# Reading a minibinder interface with biphenyl 2,3-dioxygenase

An aspartate stands out among the otherwise nonpolar strand residues of this site on biphenyl 2,3-dioxygenase from Alphaproteobacteria, the target of a 68-residue helical minibinder. All structures and binding outcomes here are computer predictions, not measurements.

Target sequence: MSLGHGDLSKASLLSPEELEQSVVITDPSLPDNPMIFISEEFEKQTGYSPEESLGKNCRFLQGPETDPLAIEVIRKALSEKDELTIDILNYAKNGAKFWNRLRIRPLYSDSGEVLFFAGAQNPISKESVRPNSIKRISD

Starting binder: MNEEIKKLREESKKRGIRLQVYLILARLLRAGYKAEKAIEFLRLNIPGITEEEIEKAIKLYDELREER

In silico complex, binder last:
Amino acid sequence: MSLGHGDLSKASLLSPEELEQSVVITDPSLPDNPMIFISEEFEKQTGYSPEESLGKNCRFLQGPETDPLAIEVIRKALSEKDELTIDILNYAKNGAKFWNRLRIRPLYSDSGEVLFFAGAQNPISKESVRPNSIKRISD
Amino acid sequence: MNEEIKKLREESKKRGIRLQVYLILARLLRAGYKAEKAIEFLRLNIPGITEEEIEKAIKLYDELREER
């Protein structure tokens, strides 16, 4: 199906405010869904330059204390092309840990194919992180 | 790192194009969008983009496609 008549200008990966903040765009048509765009604020937040970031999957920001359940939730959302907001522990280049309220959403072509995923990063305090509620479902 | 992205980084740098501008443009053109629509998308969504950078990126895309 040719993508010839849609209106890409209506496709909003991020709000104008998010474009001025920390954002990445990934390309799922390439192996391992690499970052193909990072904002200046992403660079400031993480300490990684475009030369260090582009071509890599965002998991490179994860580390030993990152919750594997959060990683799996992200993987599932990307696989199912779902929007997701999730709190995940990331690591800056200098090794500093920071909590990231990550918002992921797909950008679709006119034919319904996912062209990109957009990820907006919002650093939050540890006190703002939602507790693990899985064990509390039955309570 | 994707080896294709390594090559594109070198080609973009040589021409004064941000790699990320090229990668977005190339993805849209590969998806079948006409250049005019891809350009409009870049103007609306990529901070700091100029018409010169867009023109250079389109030229590089055409050059690399011709080599294919």

That aspartate is target D27. Each step makes replacements in the working design, the best binder so far, and is judged against it.

## Step 1

Problem: Is the N2L+L19V variant worse at binding the target than the working design?

Solution: No, predicted binding is equivalent, and neither replacement is kept. Binder loop position 2 only grazes the target with either side chain. In helix 2, binder L19 rests against target L54, which the shorter valine hardly reaches, suggesting that this packing is dispensable.

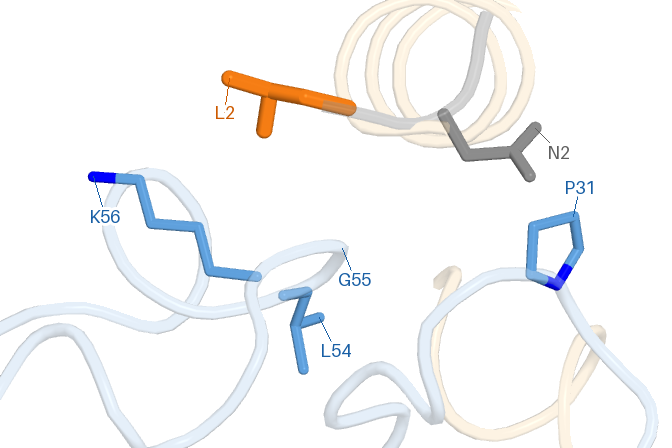
N2L near target P31, L54, G55 and K56, with the old side chain gray, the new one orange and target residues blue. Only one of the repeated predictions is pictured each time, with dashes for its possible hydrogen bonds; the description keeps to bonds found in a majority of the models.

## Step 2

Problem: Is the I24R+K37N variant a poorer binder than the working design?

Solution: Yes, it is predicted to be far poorer and is dropped. Binder I24 in helix 2 lies against target F37, while binder K37 in helix 3 only skims the target. The variant has no reliable placement. Forcing a charge against an aromatic surface is a plausible cause, though neither replacement is tested alone.

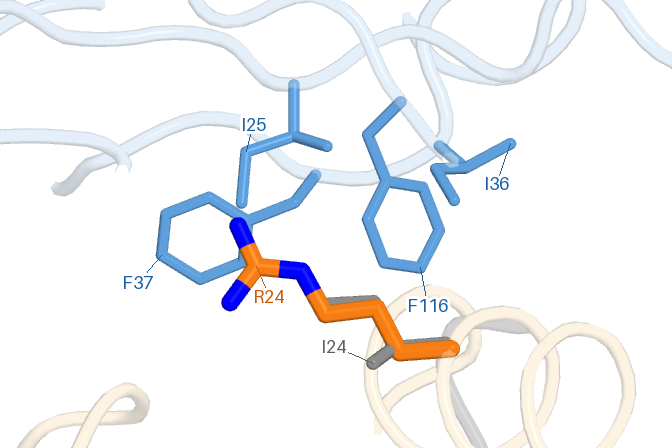
I24R, laid onto the earlier design's pose, with target I25, I36, F37 and F116.

## Step 3

Problem: What happens to binding when the binder carries R9F+L19I?

Solution: Predicted binding stays about level, so the working design stands. In helix 1, binder R9 hydrogen-bonds to the backbone of target E51 and L54. Phenylalanine instead lies against both and P50, perhaps a fair exchange, while binder I19 only brushes target L54.

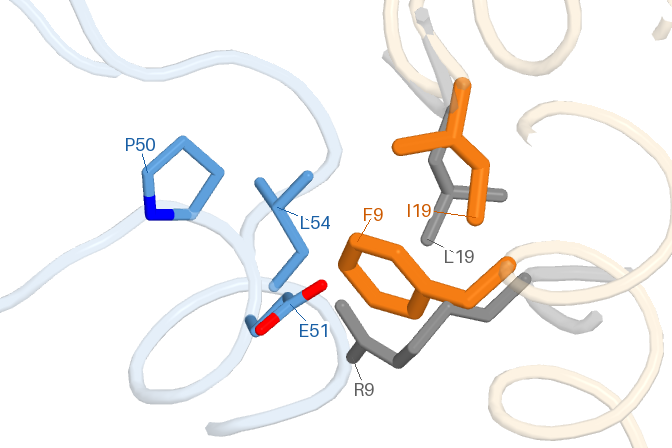
R9F+L19I with target P50, E51 and L54.

## Step 4

Problem: Does L19R+L23R compromise recognition of the target?

Solution: Yes, modelled recognition is severely compromised, and the pair is discarded. Binder L19 and L23, a turn apart in helix 2, cover target L54 and I36 respectively. With two arginines, no convincing bound arrangement emerges, probably because this nonpolar patch cannot compensate charged groups for losing their water.

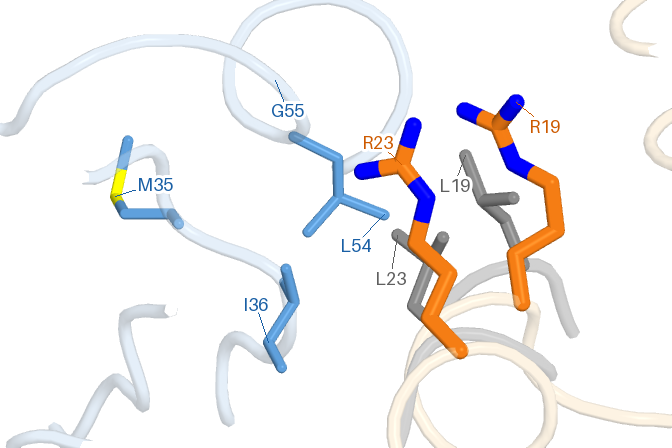
L19R+L23R with target M35, I36, L54 and G55.

## Step 5

Problem: Say we engineer N45I into the binder. Gain, loss, or no real change in binding?

Solution: A predicted gain, and N45I joins the working design. Binder N45 in helix 3 scarcely reaches target L19, whereas isoleucine settles against it. This lone replacement earns the credit, likely because a hydrocarbon side chain suits a leucine neighbour better than a polar amide does.

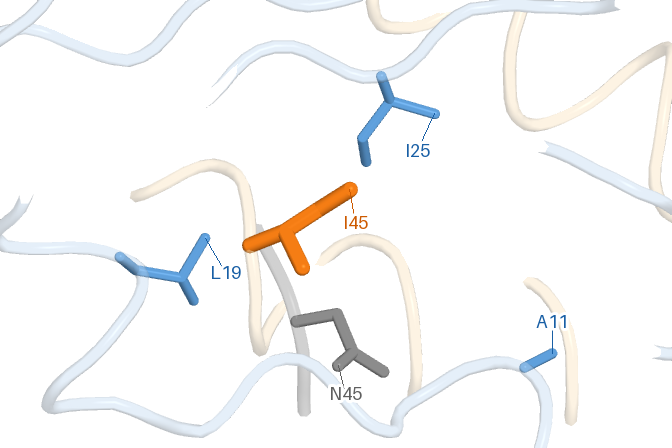
N45I with target A11, L19 and I25.

## Step 6

Problem: If the R27S+R30Y variant is made, does it lose grip on the target?

Solution: Yes, its grip is expected to loosen greatly, so both arginines stay. From helix 2, binder R27 and R30 each form a salt bridge with target D27 and a hydrogen bond with S29. R27 also pairs with target E113 and lies along L115 and F116. Serine and tyrosine offer no positive charge, which may explain why the variant cannot be placed with confidence.

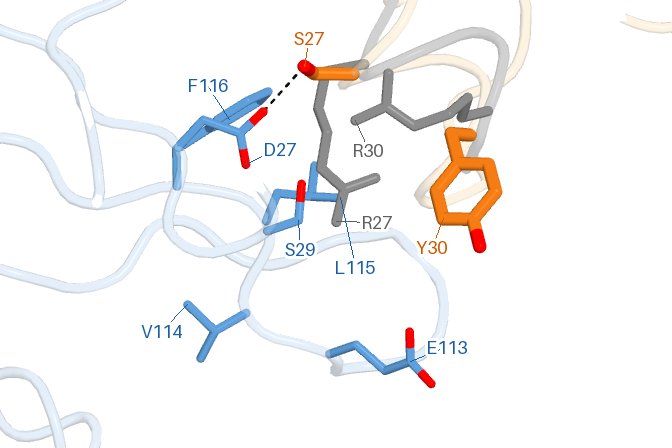
R27S+R30Y with target D27, S29, E113, V114, L115 and F116.

## Step 7

Problem: Is the N2L+Q20F variant worse at binding than the working design?

Solution: Yes, it is computed to be far worse and is set aside. In helix 2, binder F20 retains glutamine's packing with target F37 and L54 but loses its hydrogen bond to the I38 backbone. Binder I5, Y33 and I46 also lose contacts, hinting that the bulky ring shifts the fit. Binder L2 makes no lasting contact and is tolerated in step 1, so Q20F is the likelier cause.

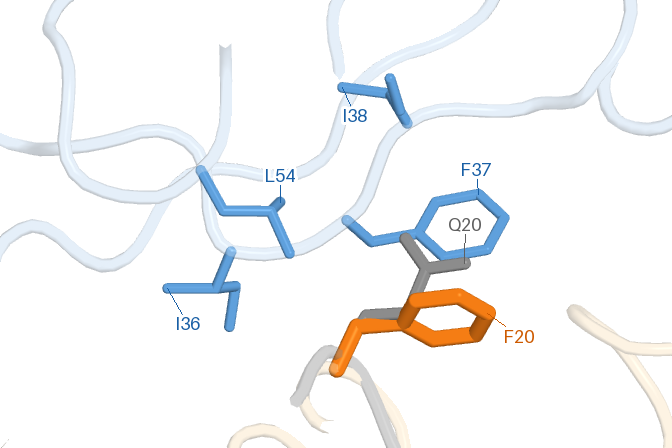
Q20F with target I36, F37, I38 and L54.

## Step 8

Problem: Is the L23I+A31S variant a poorer binder than the working design?

Solution: Yes, it is predicted to be much poorer, and neither replacement stays. Both helix 2 positions keep their partners: 23 meets target I36, and 31 grazes target L115. Binder R27, however, loses its salt bridge to target E113 and its packing with D27 and L115. Isoleucine branches nearer the backbone than leucine and may alter how the helix sits, although serine could contribute.

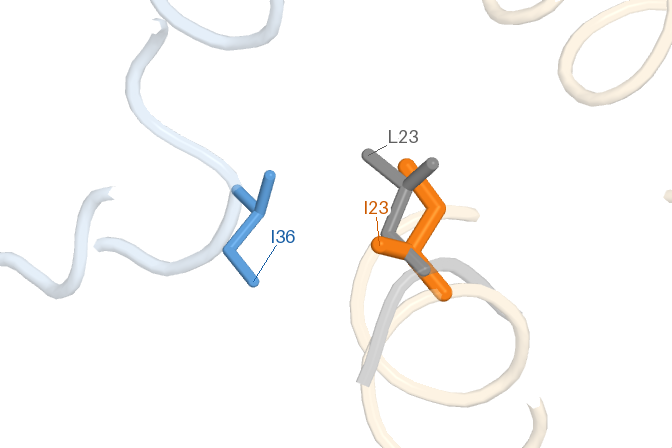
L23I with target I36.

## Step 9

Problem: What happens to binding when the binder carries Q20S+L44Y?

Solution: Predicted binding improves, and both replacements are carried forward. Binder S20 hydrogen-bonds to the backbone of target I36 instead of I38 and still touches F37. In helix 3, binder Y44 keeps leucine's contact with target L19 and adds packing and a backbone hydrogen bond at L14. Tyrosine's reach and hydroxyl plausibly help, but the two contributions cannot be separated.

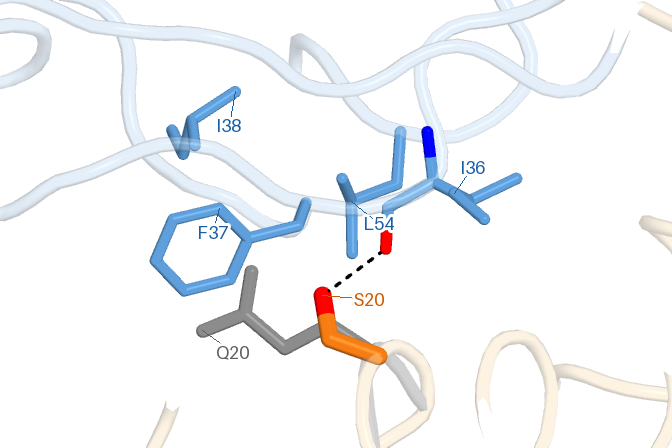
Q20S with target I36, F37, I38 and L54.

## Step 10

Problem: Does R9K+R65K compromise recognition of the target?

Solution: No, modelled recognition is essentially unaffected, and the working design stands. Binder K9 keeps the positive charge and the hydrogen bond to the target E51 backbone, though not the one to L54. Binder position 65, in helix 4, has no stable target contact either way.

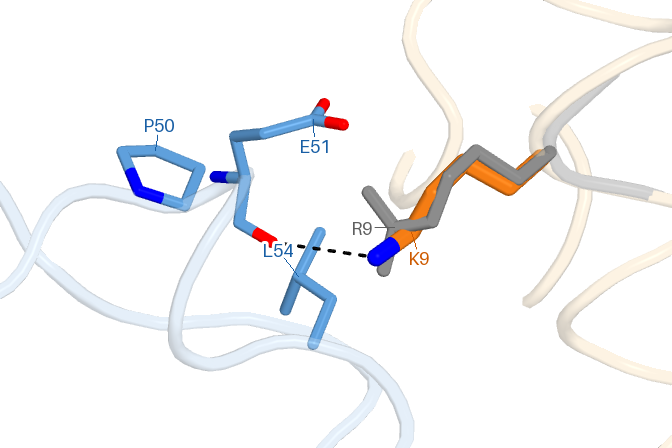
R9K with target P50, E51 and L54.

## Step 11

Problem: Say we engineer L23Q+A31T into the binder. Gain, loss, or no real change?

Solution: A predicted loss of binding, so the pair is dropped. Binder Q23 still meets target I36, but its amide probably suits that nonpolar partner less well. Binder T31 leans on target L115 in place of alanine's backbone hydrogen bond to target H5, and helix 1 loses contacts. Either replacement could be responsible.

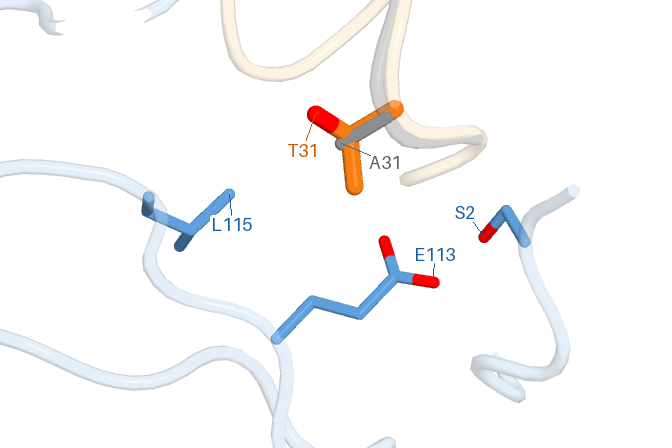
A31T with target S2, E113 and L115.

## Step 12

Problem: If the I24M+A31H variant is made, does it lose grip on the target?

Solution: No, its expected grip is about the same, and it is not adopted. Binder I24 now touches target I36, and methionine reaches I25 and F37 as well. Binder H31 hydrogen-bonds to target S109 and lies against E113 and L115. Hydrogen bonds lost from binder R9, S20 and the backbone at 31 may offset these additions.

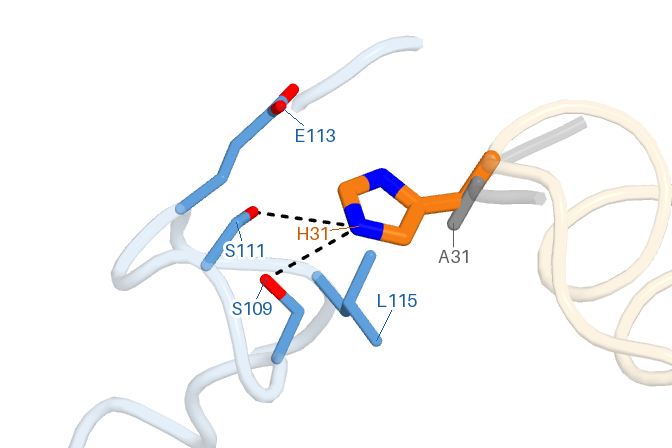
A31H with target S109, S111, E113 and L115.

## Step 13

Problem: Is the G32Q variant worse at binding than the working design?

Solution: Yes, computed binding is worse, so glycine stays. Binder G32, in the loop after helix 2, only brushes target H5, and glutamine finds no steady partner, so direct contacts explain little. Glycine may permit a turn that glutamine strains, which would fit binder I24 and L28 losing contact with target I36 and L8 respectively.

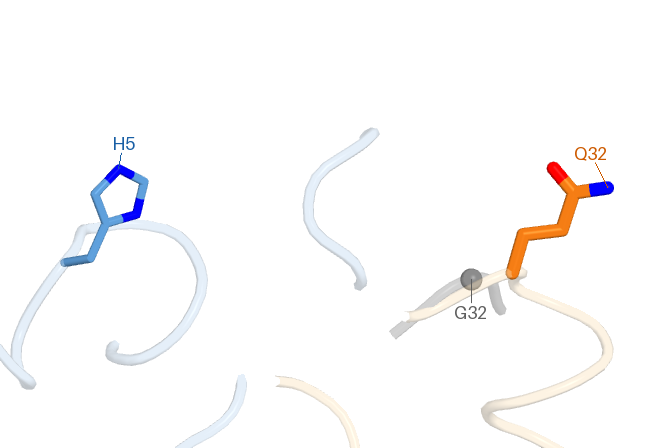
G32Q with target H5.

## Step 14

Problem: Is the L19M+R27Y variant a poorer binder than the working design?

Solution: Yes, it is predicted to be far poorer and is discarded. The binder sits differently: its M19 has no lasting contact, and Y27 lands on target I36, L54 and G55. Arginine's salt bridges to target D27 and E113 vanish, along with its hydrogen bonds. Together with step 6, this suggests that R27 anchors the binder's orientation.

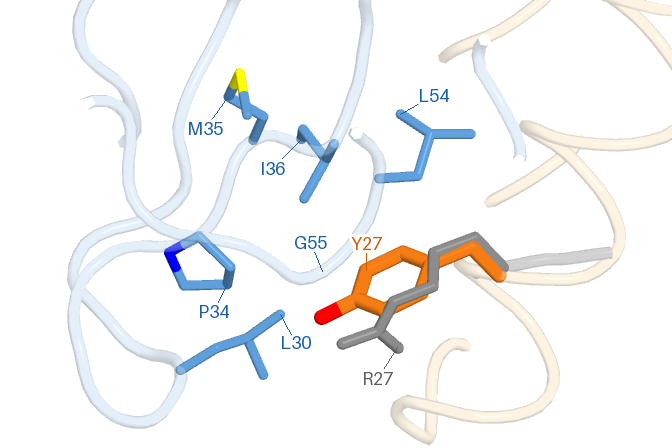
R27Y, with the old binder laid onto the new pose, beside target L30, P34, M35, I36, L54 and G55.

## Step 15

Problem: What happens to binding when the binder carries N2S+I24V?

Solution: Predicted binding improves, and both replacements enter the working design. Binder positions 2 and 24 still meet target P31 and I36 respectively, so their contacts do not explain the gain. Binder R27 adds a hydrogen bond to the target L115 backbone, while binder S20 loses its contacts. The smaller valine may let helix 2 settle differently, but its effect is not isolated.

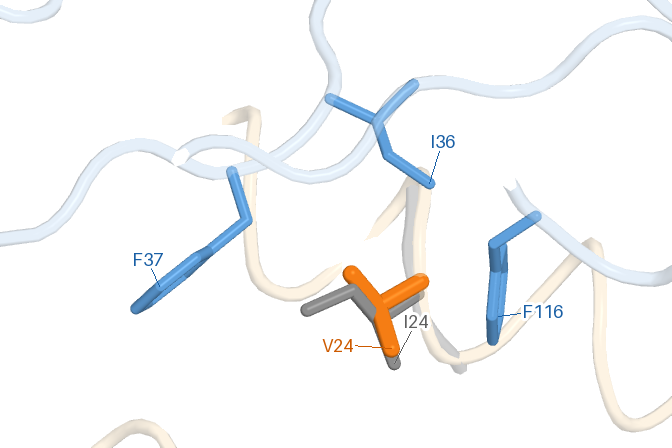
I24V with target I36, F37 and F116.

## Step 16

Problem: Does I46V+P47K compromise recognition of the target?

Solution: No, modelled recognition is about unchanged, and the pair is not kept. In the loop after helix 3, binder V46 covers target F37 as isoleucine does. Binder K47 forms a salt bridge with target E40, where proline has no regular partner. Competition from water may leave that bridge with little net value.

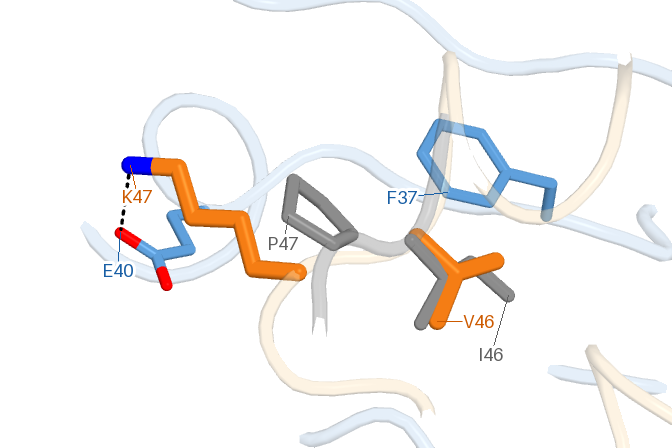
I46V+P47K with target F37 and E40.

## What this target wants from a binder

The best design comes from step 15. It carries N2S+Q20S+I24V+L44Y+N45I and is predicted to bind far better than the start.

Final binder: MSEEIKKLREESKKRGIRLSVYLVLARLLRAGYKAEKAIEFLRYIIPGITEEEIEKAIKLYDELREER

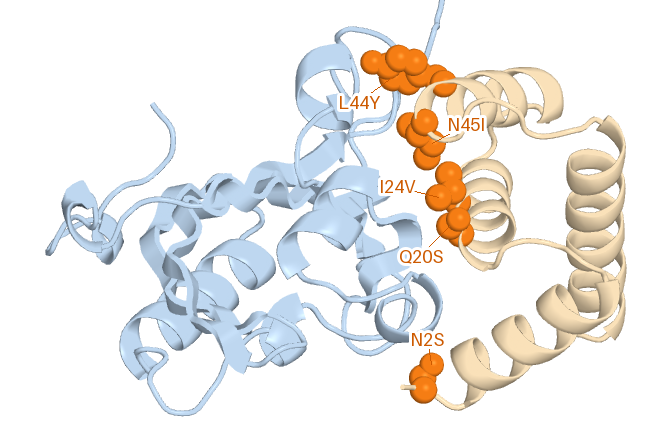
The final complex, with the target pale blue, the binder pale orange and side chains that differ from the start as orange spheres.

The predictions favor arginines at binder positions 27 and 30, facing target D27 and S29. The evidence is stronger for R27, which also reaches target E113 through F116. Beside them, the favored residues over target I36 are nonpolar: leucine at 23 and a compact valine at 24. A small serine is accommodated at 20, and glycine is preferred to glutamine at 32.

On helix 3, the predictions favor isoleucine at 45 against target L19 and F37, the only gain traced to a single replacement, and tyrosine at 44 against target L14 and L19. Binder L28, Y33 and F41 gather around target L8 but remain untested, while binder positions 2, 9, 19, 46 and 47 tolerate some variety.

The predictions disfavor removing the D27-facing arginines, putting charge on the nonpolar face of helix 2, placing a bulky ring at 20, or using isoleucine or glutamine at 23, though each warning rests on paired replacements. Extra contacts alone do not ensure better predicted binding.